# Reshaping a helical minibinder against a bacterial acetyltransferase

A tryptophan on a β-strand marks this site on the [ribosomal protein bS18]-alanine N-acetyltransferase of a Deltaproteobacteria bacterium. Around it lie hydrophobic side chains, an acidic loop and a helix bearing further carboxylates. The binder was a helical protein of 73 residues.

Target sequence: MPSVIEIDKKMFKRFQKDILSIEKSSFITPWGLVQFIDELSNPCSHIWGLMEEGELIGYICFWTVLDEVHIMNIAIRPDMRRRGMAKFLLNELINSARQNNISKIWLEVRTSNKAALSLYEKMGFQKTGIRKGYYSDTKEDAIVMALNLKS

Starting binder: MSEEEFPSEEFLRAAYIIIRLMKRSGLSSDEIDEAKEFLRFFFKHHRVRVNEDDREDSLDIFESLMEELDELQ

A model of the two together, with the target as the first chain:
Amino acid sequence: MPSVIEIDKKMFKRFQKDILSIEKSSFITPWGLVQFIDELSNPCSHIWGLMEEGELIGYICFWTVLDEVHIMNIAIRPDMRRRGMAKFLLNELINSARQNNISKIWLEVRTSNKAALSLYEKMGFQKTGIRKGYYSDTKEDAIVMALNLKS
Amino acid sequence: MSEEEFPSEEFLRAAYIIIRLMKRSGLSSDEIDEAKEFLRFFFKHHRVRVNEDDREDSLDIFESLMEELDELQ
Repeated sequence: MPSVIEIDKKMFKRFQKDILSIEKSSFITPWGLVQFIDELSNPCSHIWGLMEEGELIGYICFWTVLDEVHIMNIAIRPDMRRRGMAKFLLNELINSARQNNISKIWLEVRTSNKAALSLYEKMGFQKTGIRKGYYSDTKEDAIVMALNLKS
Repeated sequence: MSEEEFPSEEFLRAAYIIIRLMKRSGLSSDEIDEAKEFLRFFFKHHRVRVNEDDREDSLDIFESLMEELDELQ
């Protein structure tokens, strides 16, 4: 049964190798150790680990600013992909956001990432705009999506 | 040959978030203070990941946003 833990600096030190490995396997321009340490020092930034059978199999990094959540990174260990793990982690974030009176959750996604787009749309995220040439590595556009939690 | 120049992706994301928040009405003084601290934190850490030109653009963006946030208080 998967579960979620908060990763503070102490927990990051414990899971550092796993997080960096998942990051490298997930992104064209992965965050390194310095970027993760900077995030953990940011009072608006939160990292949650997804745990299965005592192993870290994924994580999400998000910023909370006022009553909004901004998803920065989400990654699942390659051998655990396509098993609903990203959806589980996102649902946990959405549930927490509702409990904490968050009004919107925002994210950006590459236009080429059709699987993520499909997942976010099925979860109720709506496209709100495009940032042209947003990703510096590929110069790919970003689709900006939002989930409204208040009516 | 000119090179494409960008502020740090993290700082740009932070600035974009602040710009979007400033379009909202009814922000409290405490919420504006929170937005300022969020932006200050990313500006302080910005320099370790960007080239020289990104740093200068980041300073201009930071100062403009801080002025606008001050005007909302």

The effect of each replacement was judged from a predicted complex, so structures and outcomes alike were computed rather than measured.

In the starting model, the binder's first helix laid R13 and I17 against that tryptophan, target W63, and its second helix added F38 and F42. Binder L21, E31 and E34 gathered around target L66, while R24, in the loop between these helices, formed salt bridges with target D67 and E68. Farther along the second helix, binder R49 paired with target D38.

## Round 1: E10Q

The modeled complex suggested that E10Q tightened binding relative to the starting design. In the first helix, the glutamate had only grazed target W31, Q35 and W63. Glutamine rested against W63 and hydrogen-bonded to target E39. An amide can donate a hydrogen bond to a carboxylate that would repel another acid, which probably explains the gain. Q10 was carried forward.

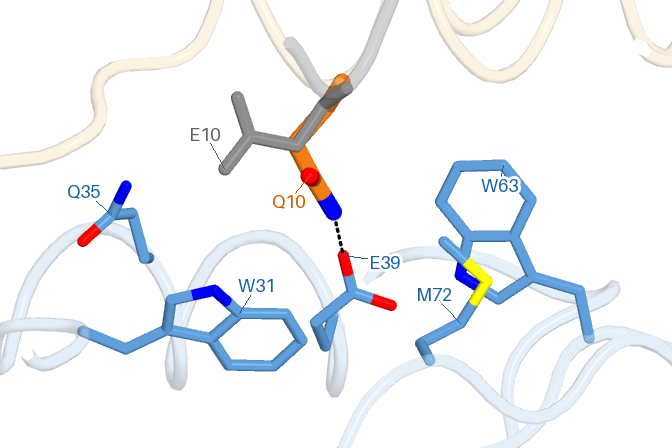
E10Q near target W31, Q35, E39 and W63, with the old side chain gray, the new one orange and target residues blue. In every panel, a dashed line is a polar contact in that particular model; only those that persist from model to model count as bonds in the text.

## Round 2: R20W + E34I

Against the best design so far, R20W + E34I was predicted to make a far poorer binder. R20, in the first helix, had hydrogen-bonded to target H70, leaned on W106 and paired with E108. E34, in the second, had hydrogen-bonded to the backbone of target L66. The variant could not be placed reliably and was dropped. Losing either set of polar contacts could have been responsible.

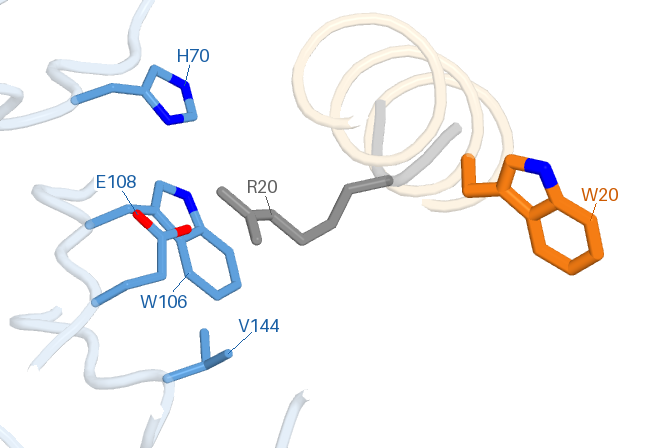
R20W, with the variant laid onto the earlier pose, near target H70, W106 and E108.

## Round 3: A14K + E31K

In the A14K + E31K variant, the binder's predicted hold was much weaker. A14, in the first helix, had just brushed target W63, and E31, in the second, had lain against target L66. No trustworthy pose emerged. A long, charged lysine may have fitted badly beside the tryptophan, but its effect could not be separated from that of E31K. Neither was kept.

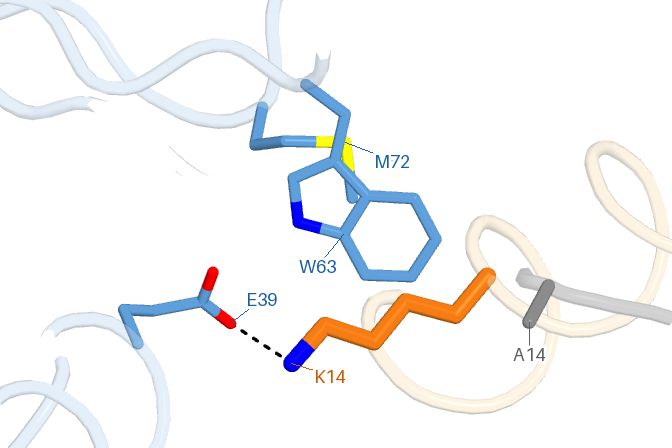
A14K near target E39, W63 and M72.

## Round 4: Y16D + R20S + F38Y

Modeling suggested that Y16D + R20S + F38Y greatly loosened binding. Binder Y16 had rested on target R131, R20 had reached target H70, W106 and E108, and F38 had covered target C44, W63 and V65. The replacements shortened two first-helix side chains and added a hydroxyl at a largely nonpolar contact. Without a dependable pose, the cause remained open, and the set was discarded.

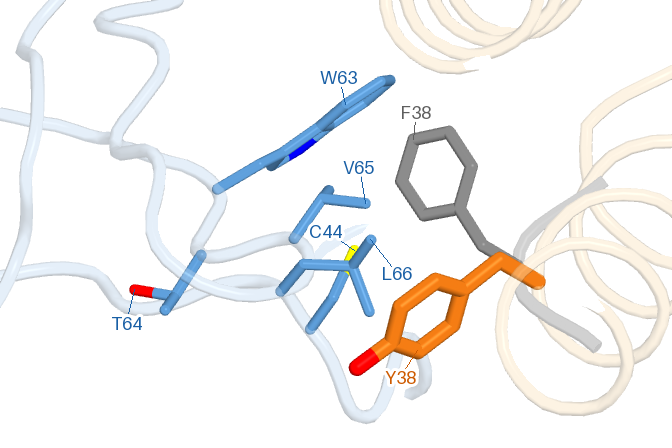
F38Y near target C44, W63 and V65.

## Round 5: F41W

F41W was predicted to leave a poorer binder than the best design so far. The second-helix phenylalanine had lain over target N42 and P43, and tryptophan kept both while reaching S41. Meanwhile, target V65 exchanged its contact with binder L21 for one with I17. These small differences did not explain the loss. Phenylalanine stayed.

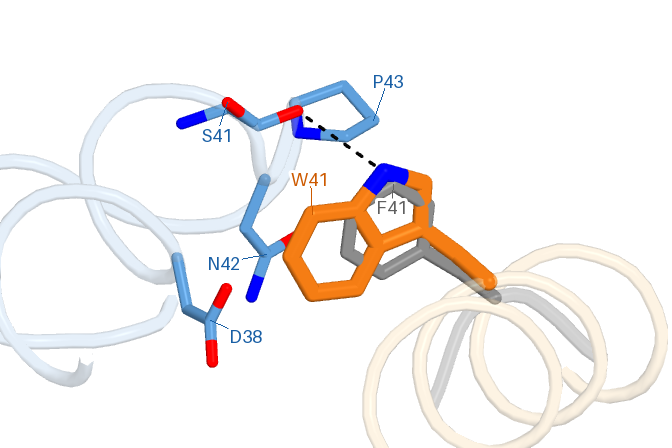
F41W beside target S41, N42 and P43.

## Round 6: I17L + E31Y + F41K

With I17L + E31Y + F41K, the computed hold on the target was far weaker. Binder I17 had contacted target W63 and H70, E31 had met target L66, and F41 had covered target N42 and P43. Three separate patches thus changed in shape or charge at once. The variant's placement was too uncertain to show which mattered, and it was set aside.

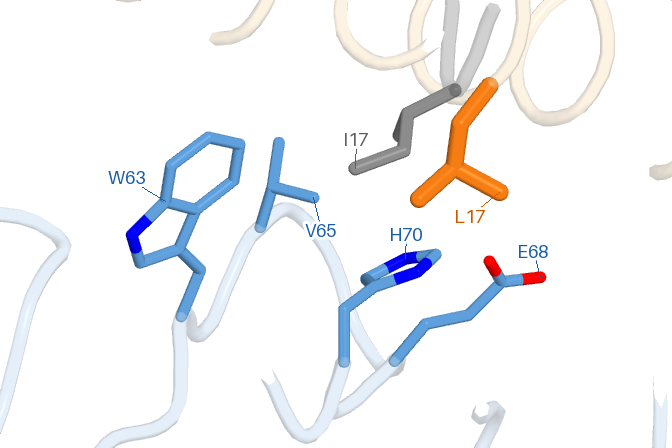
I17L, with the variant laid onto the earlier pose, near target W63, V65 and H70.

## Round 7: F42H + H45Y

The modeled complex indicated that F42H + H45Y tightened binding. Both sat in the second helix. Histidine at 42 preserved the ring contact with target W63 and turned a simple contact with target N42 into a hydrogen bond. Binder H45 had lacked a consistent partner, whereas tyrosine lay along target D38, S41 and N42 and hydrogen-bonded to the S41 backbone. Elsewhere, binder E9 gained a hydrogen bond to target S136, and F41 left target N42.

Rings with polar groups seemed to suit this polar rim, although neither replacement could be credited alone. Both were carried forward.

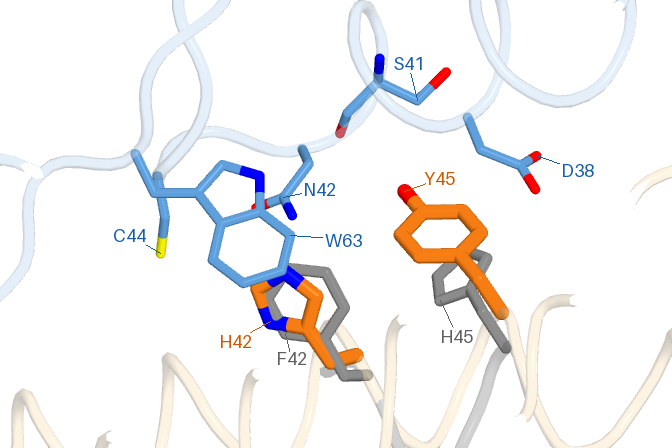
F42H + H45Y near target D38, S41, N42 and W63.

## Round 8: E9W + E34R

Against the new best design, E9W + E34R was predicted to give a poorer binder. At position 9 in the first helix, tryptophan traded the hydrogen bond to target S136 for contact with M72 and Y134. Arginine at 34 still touched target L66 but no longer bonded to its backbone. The binder shifted, drawing Q10 off target W63 and bringing R20 close to the similarly charged target R131. The added aromatic surface apparently did not repay these costs, and the pair was dropped.

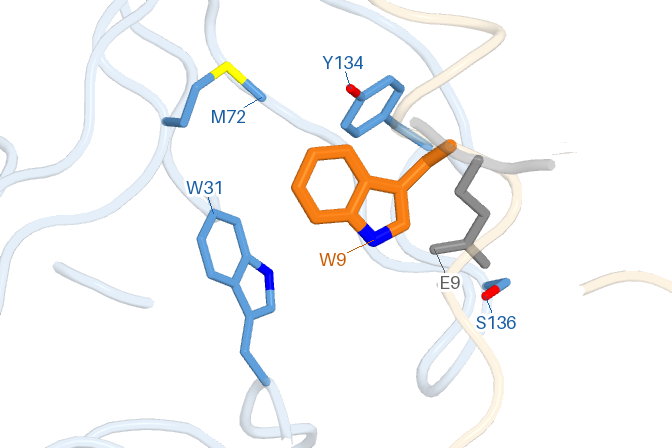
E9W near target M72, Y134 and S136.

## Round 9: D57K

In the D57K variant, the predicted hold was essentially unchanged. Position 57 lay in the third helix, where neither side chain engaged the target, which probably explains why reversing the charge mattered little. A few contacts rearranged along the first helix without clear net effect. The replacement was not adopted.

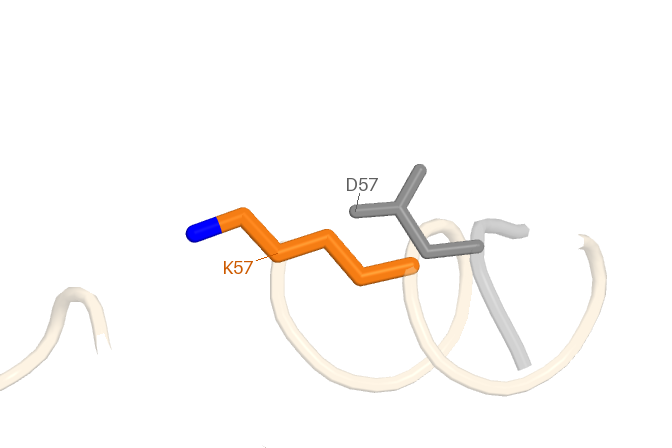
D57K, with no target residue near enough to be drawn.

## Round 10: R13K + I17L

The model suggested that R13K + I17L loosened binding sharply. Binder R13 had formed a salt bridge with target E108 and a hydrogen bond with Y134. Lysine lay against target W63, M72 and Y134 but made neither polar interaction. Leucine at 17 kept target H70 but exchanged W63 for V65, and binder E9 and Y45 also lost hydrogen bonds. Conserving charge and hydrophobicity was evidently insufficient, perhaps because side-chain shape mattered so near the center of the site. Both replacements were discarded.

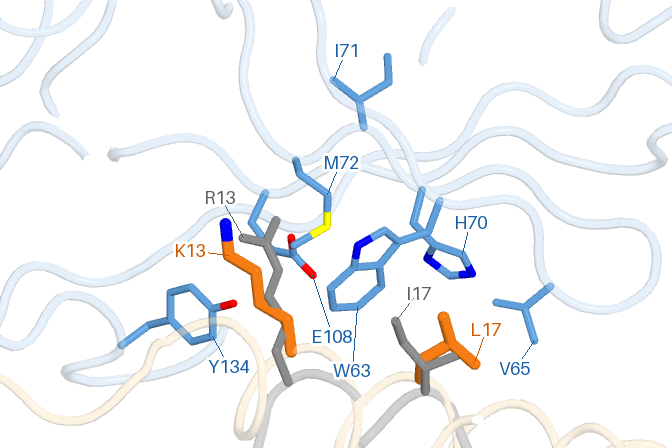
R13K + I17L among target W63, V65, H70, M72, E108 and Y134.

## Round 11: E34D

E34D was predicted to leave a far poorer binder than the best design so far. Glutamate had lain against target L66 and hydrogen-bonded to its backbone, while aspartate scarcely reached that residue. The bond from binder E9 to target S136 also disappeared, though it had done so without penalty in round 9. Since the charge was the same, the likeliest cause was a side chain one methylene too short. E34 stayed.

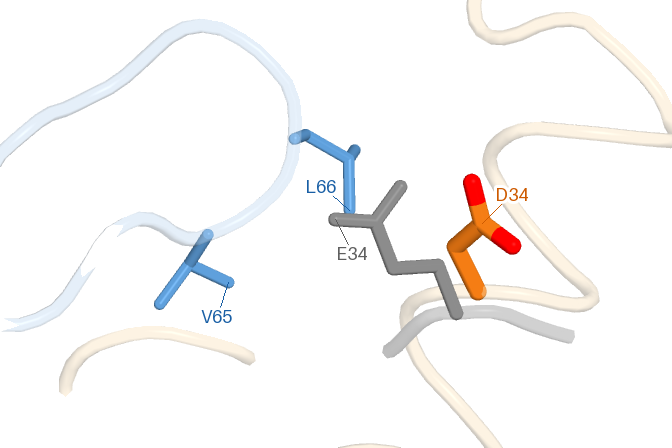
E34D beside target V65 and L66.

## Round 12: Y16R + A35L + F41W

In the Y16R + A35L + F41W variant, the modeled hold was stronger. Arginine at 16 hydrogen-bonded to target Y134, despite lying against the positive target R131. Leucine at 35, in the second helix, settled onto target L66, which alanine had hardly reached. Tryptophan at 41 added target N42 to the existing contacts with P43 and C44. As the pose shifted, binder R20 gained a salt bridge with target E68, while R13 and Y45 lost their hydrogen bonds to target Y134 and S41, respectively.

F41W alone had been unfavorable in round 5, so either its companions outweighed it or its altered surroundings suited it better. All three were carried forward.

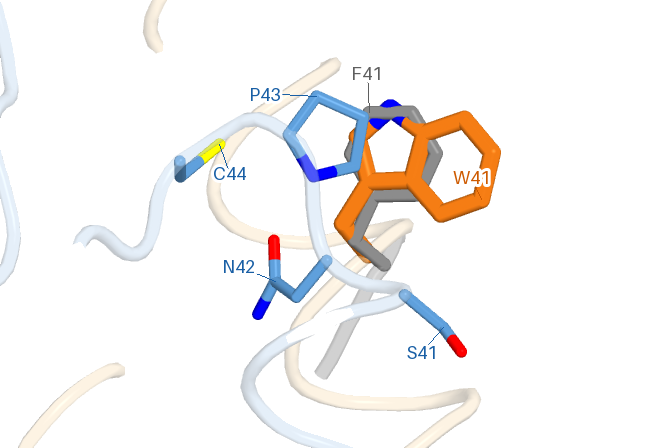
F41W beside target S41, N42, P43 and C44.

## Round 13: R24L + E37Y

Modeling indicated that R24L + E37Y greatly loosened binding. Binder R24 had paired with target D67 and E68, which leucine cannot do, while E37, in the second helix, had only skimmed target C44. The lost salt bridges were the more obvious suspect, but there was no reliable pose and neither replacement was tested alone. The pair was rejected.

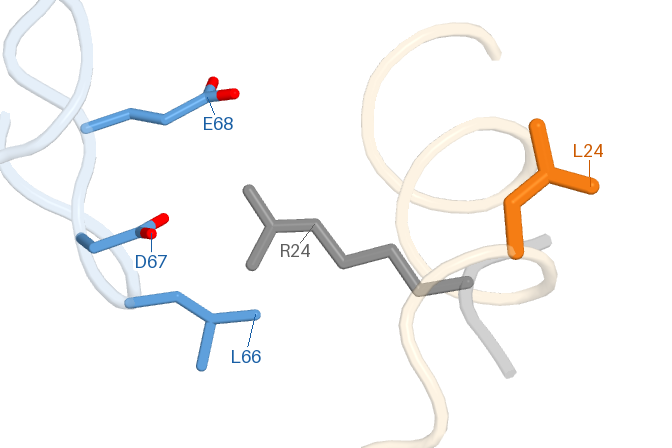
R24L, with the variant laid onto the earlier pose, near target L66, D67 and E68.

## Round 14: R49K

R49K was predicted to leave the binder about as good as the best design so far. Arginine had touched target V34 and paired with D38, whereas lysine found no lasting partner. That peripheral salt bridge therefore seemed to contribute little. Arginine was retained in this round.

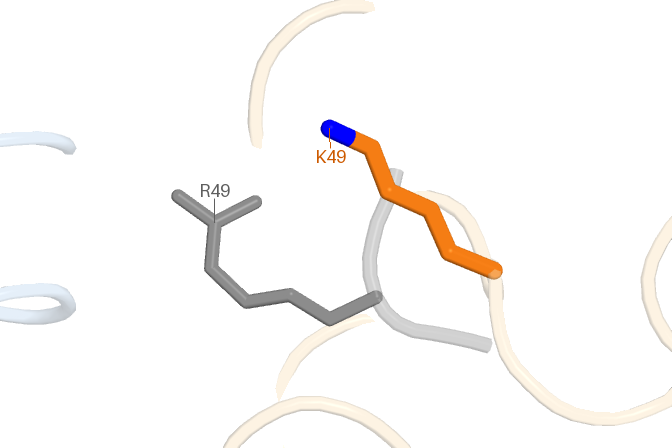
R49K, with the old binder laid onto the new pose and no target residue close enough to be drawn.

## Round 15: P7A + R13T + R49K

With P7A + R13T + R49K, the predicted hold was stronger. P7, early in the first helix, had grazed target Q35, and alanine made no persistent contact. Threonine at 13 kept target W63 but gave up arginine's contacts with I71, M72 and E108. Lysine at 49 this time paired with target D38.

The pose shifted and the binder's N-terminus joined the interface: the M1 backbone hydrogen-bonded to target Q35 and to the backbone of P30, and binder E3 met target V34. Removing proline may have regularized the helix, or the smaller threonine may have let it reseat. R49K alone had been neutral. All three were kept.

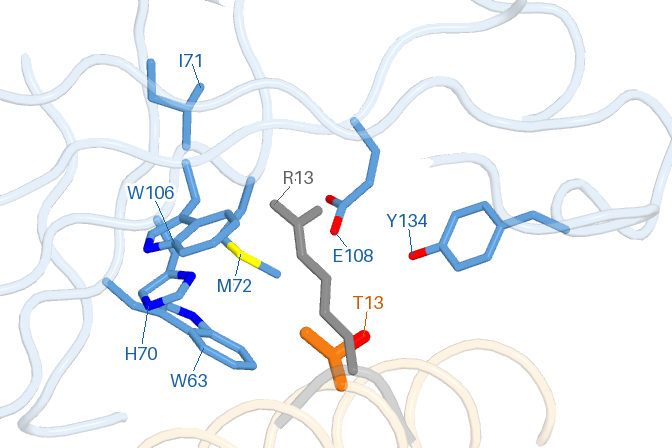
R13T near target W63, I71, M72 and E108.

## Round 16: R20S + Y45H + M66R

The modeled complex suggested that R20S + Y45H + M66R loosened binding severely. Serine at 20 lost the salt bridge to target E68 and the contact with W106. Histidine at 45 lost tyrosine's packing and hydrogen bond with target D38. Binder position 66, in the third helix, engaged the target in neither form. The M1 hydrogen bonds also vanished. Releasing several anchors together probably caused the drop, and the variant was discarded.

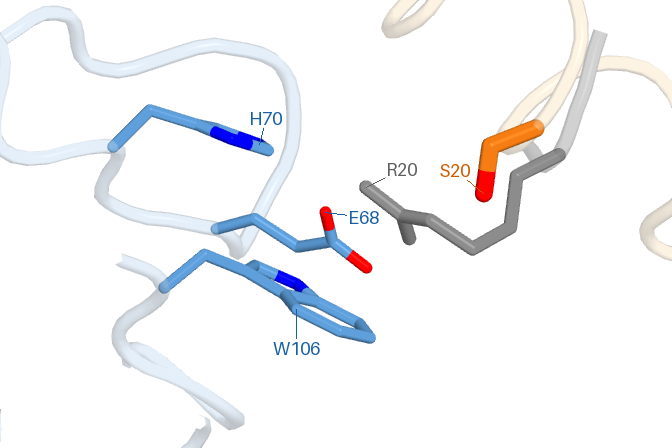
R20S near target E68, H70 and W106.

## Round 17: F38V

Against the best design so far, F38V was predicted to leave binding about unchanged. Valine kept target V65 but lost C44 and W63. Binder A14 and I17 picked up target W63 and V65, respectively, so the first helix may have compensated for the missing ring. F38 was retained.

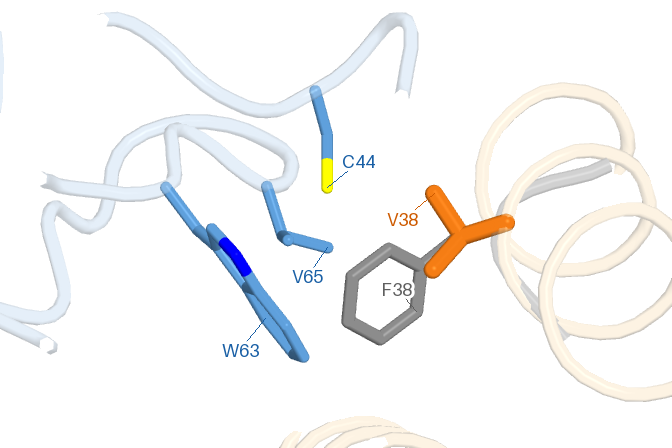
F38V near target C44, W63 and V65.

## The resulting design

The best design overall came from round 15 and was predicted to bind far better than the start, with a confidently modeled interface. It carried P7A + E10Q + R13T + Y16R + A35L + F41W + F42H + H45Y + R49K.

Final binder: MSEEEFASEQFLTAARIIIRLMKRSGLSSDEIDELKEFLRWHFKYHRVKVNEDDREDSLDIFESLMEELDELQ

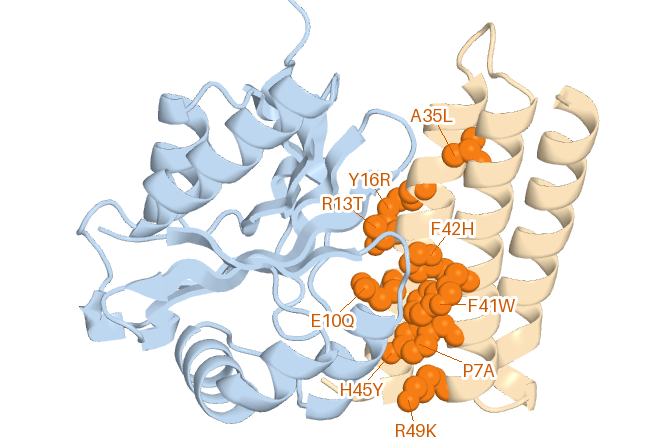
The final complex, with the target pale blue, the binder pale orange and side chains that differ from the start as orange spheres.

## What this target wants from a binder

The predictions favored surrounding target W63 with mixed nonpolar and neutral polar side chains, here binder Q10, T13, I17, F38 and H42. An amide at position 10, facing target E39, was the only gain traced to a single replacement. Around target L66, they favored hydrophobic residues at binder 21 and 35 and, most clearly, a glutamate at 34 long enough to reach the backbone. Every variant that replaced E34 fared worse.

Toward target D67 and E68, the favored designs kept arginines at binder 20 and 24. Along target D38 to N42, they carried hydrogen-bonding rings at binder 42 and 45, and the best also engaged the target through its N-terminus. These preferences rested on combined replacements, as did the warnings against leucine at binder 17, lysine at 14 and replacing E31.

Binder positions 38, 49 and 57 tolerated the single replacements tried, while results at 13 and 41 varied with the side chain and its accompanying changes. Above all, the predictions argued against shortening or neutralizing the long charged side chains that gripped the target from L66 to E68.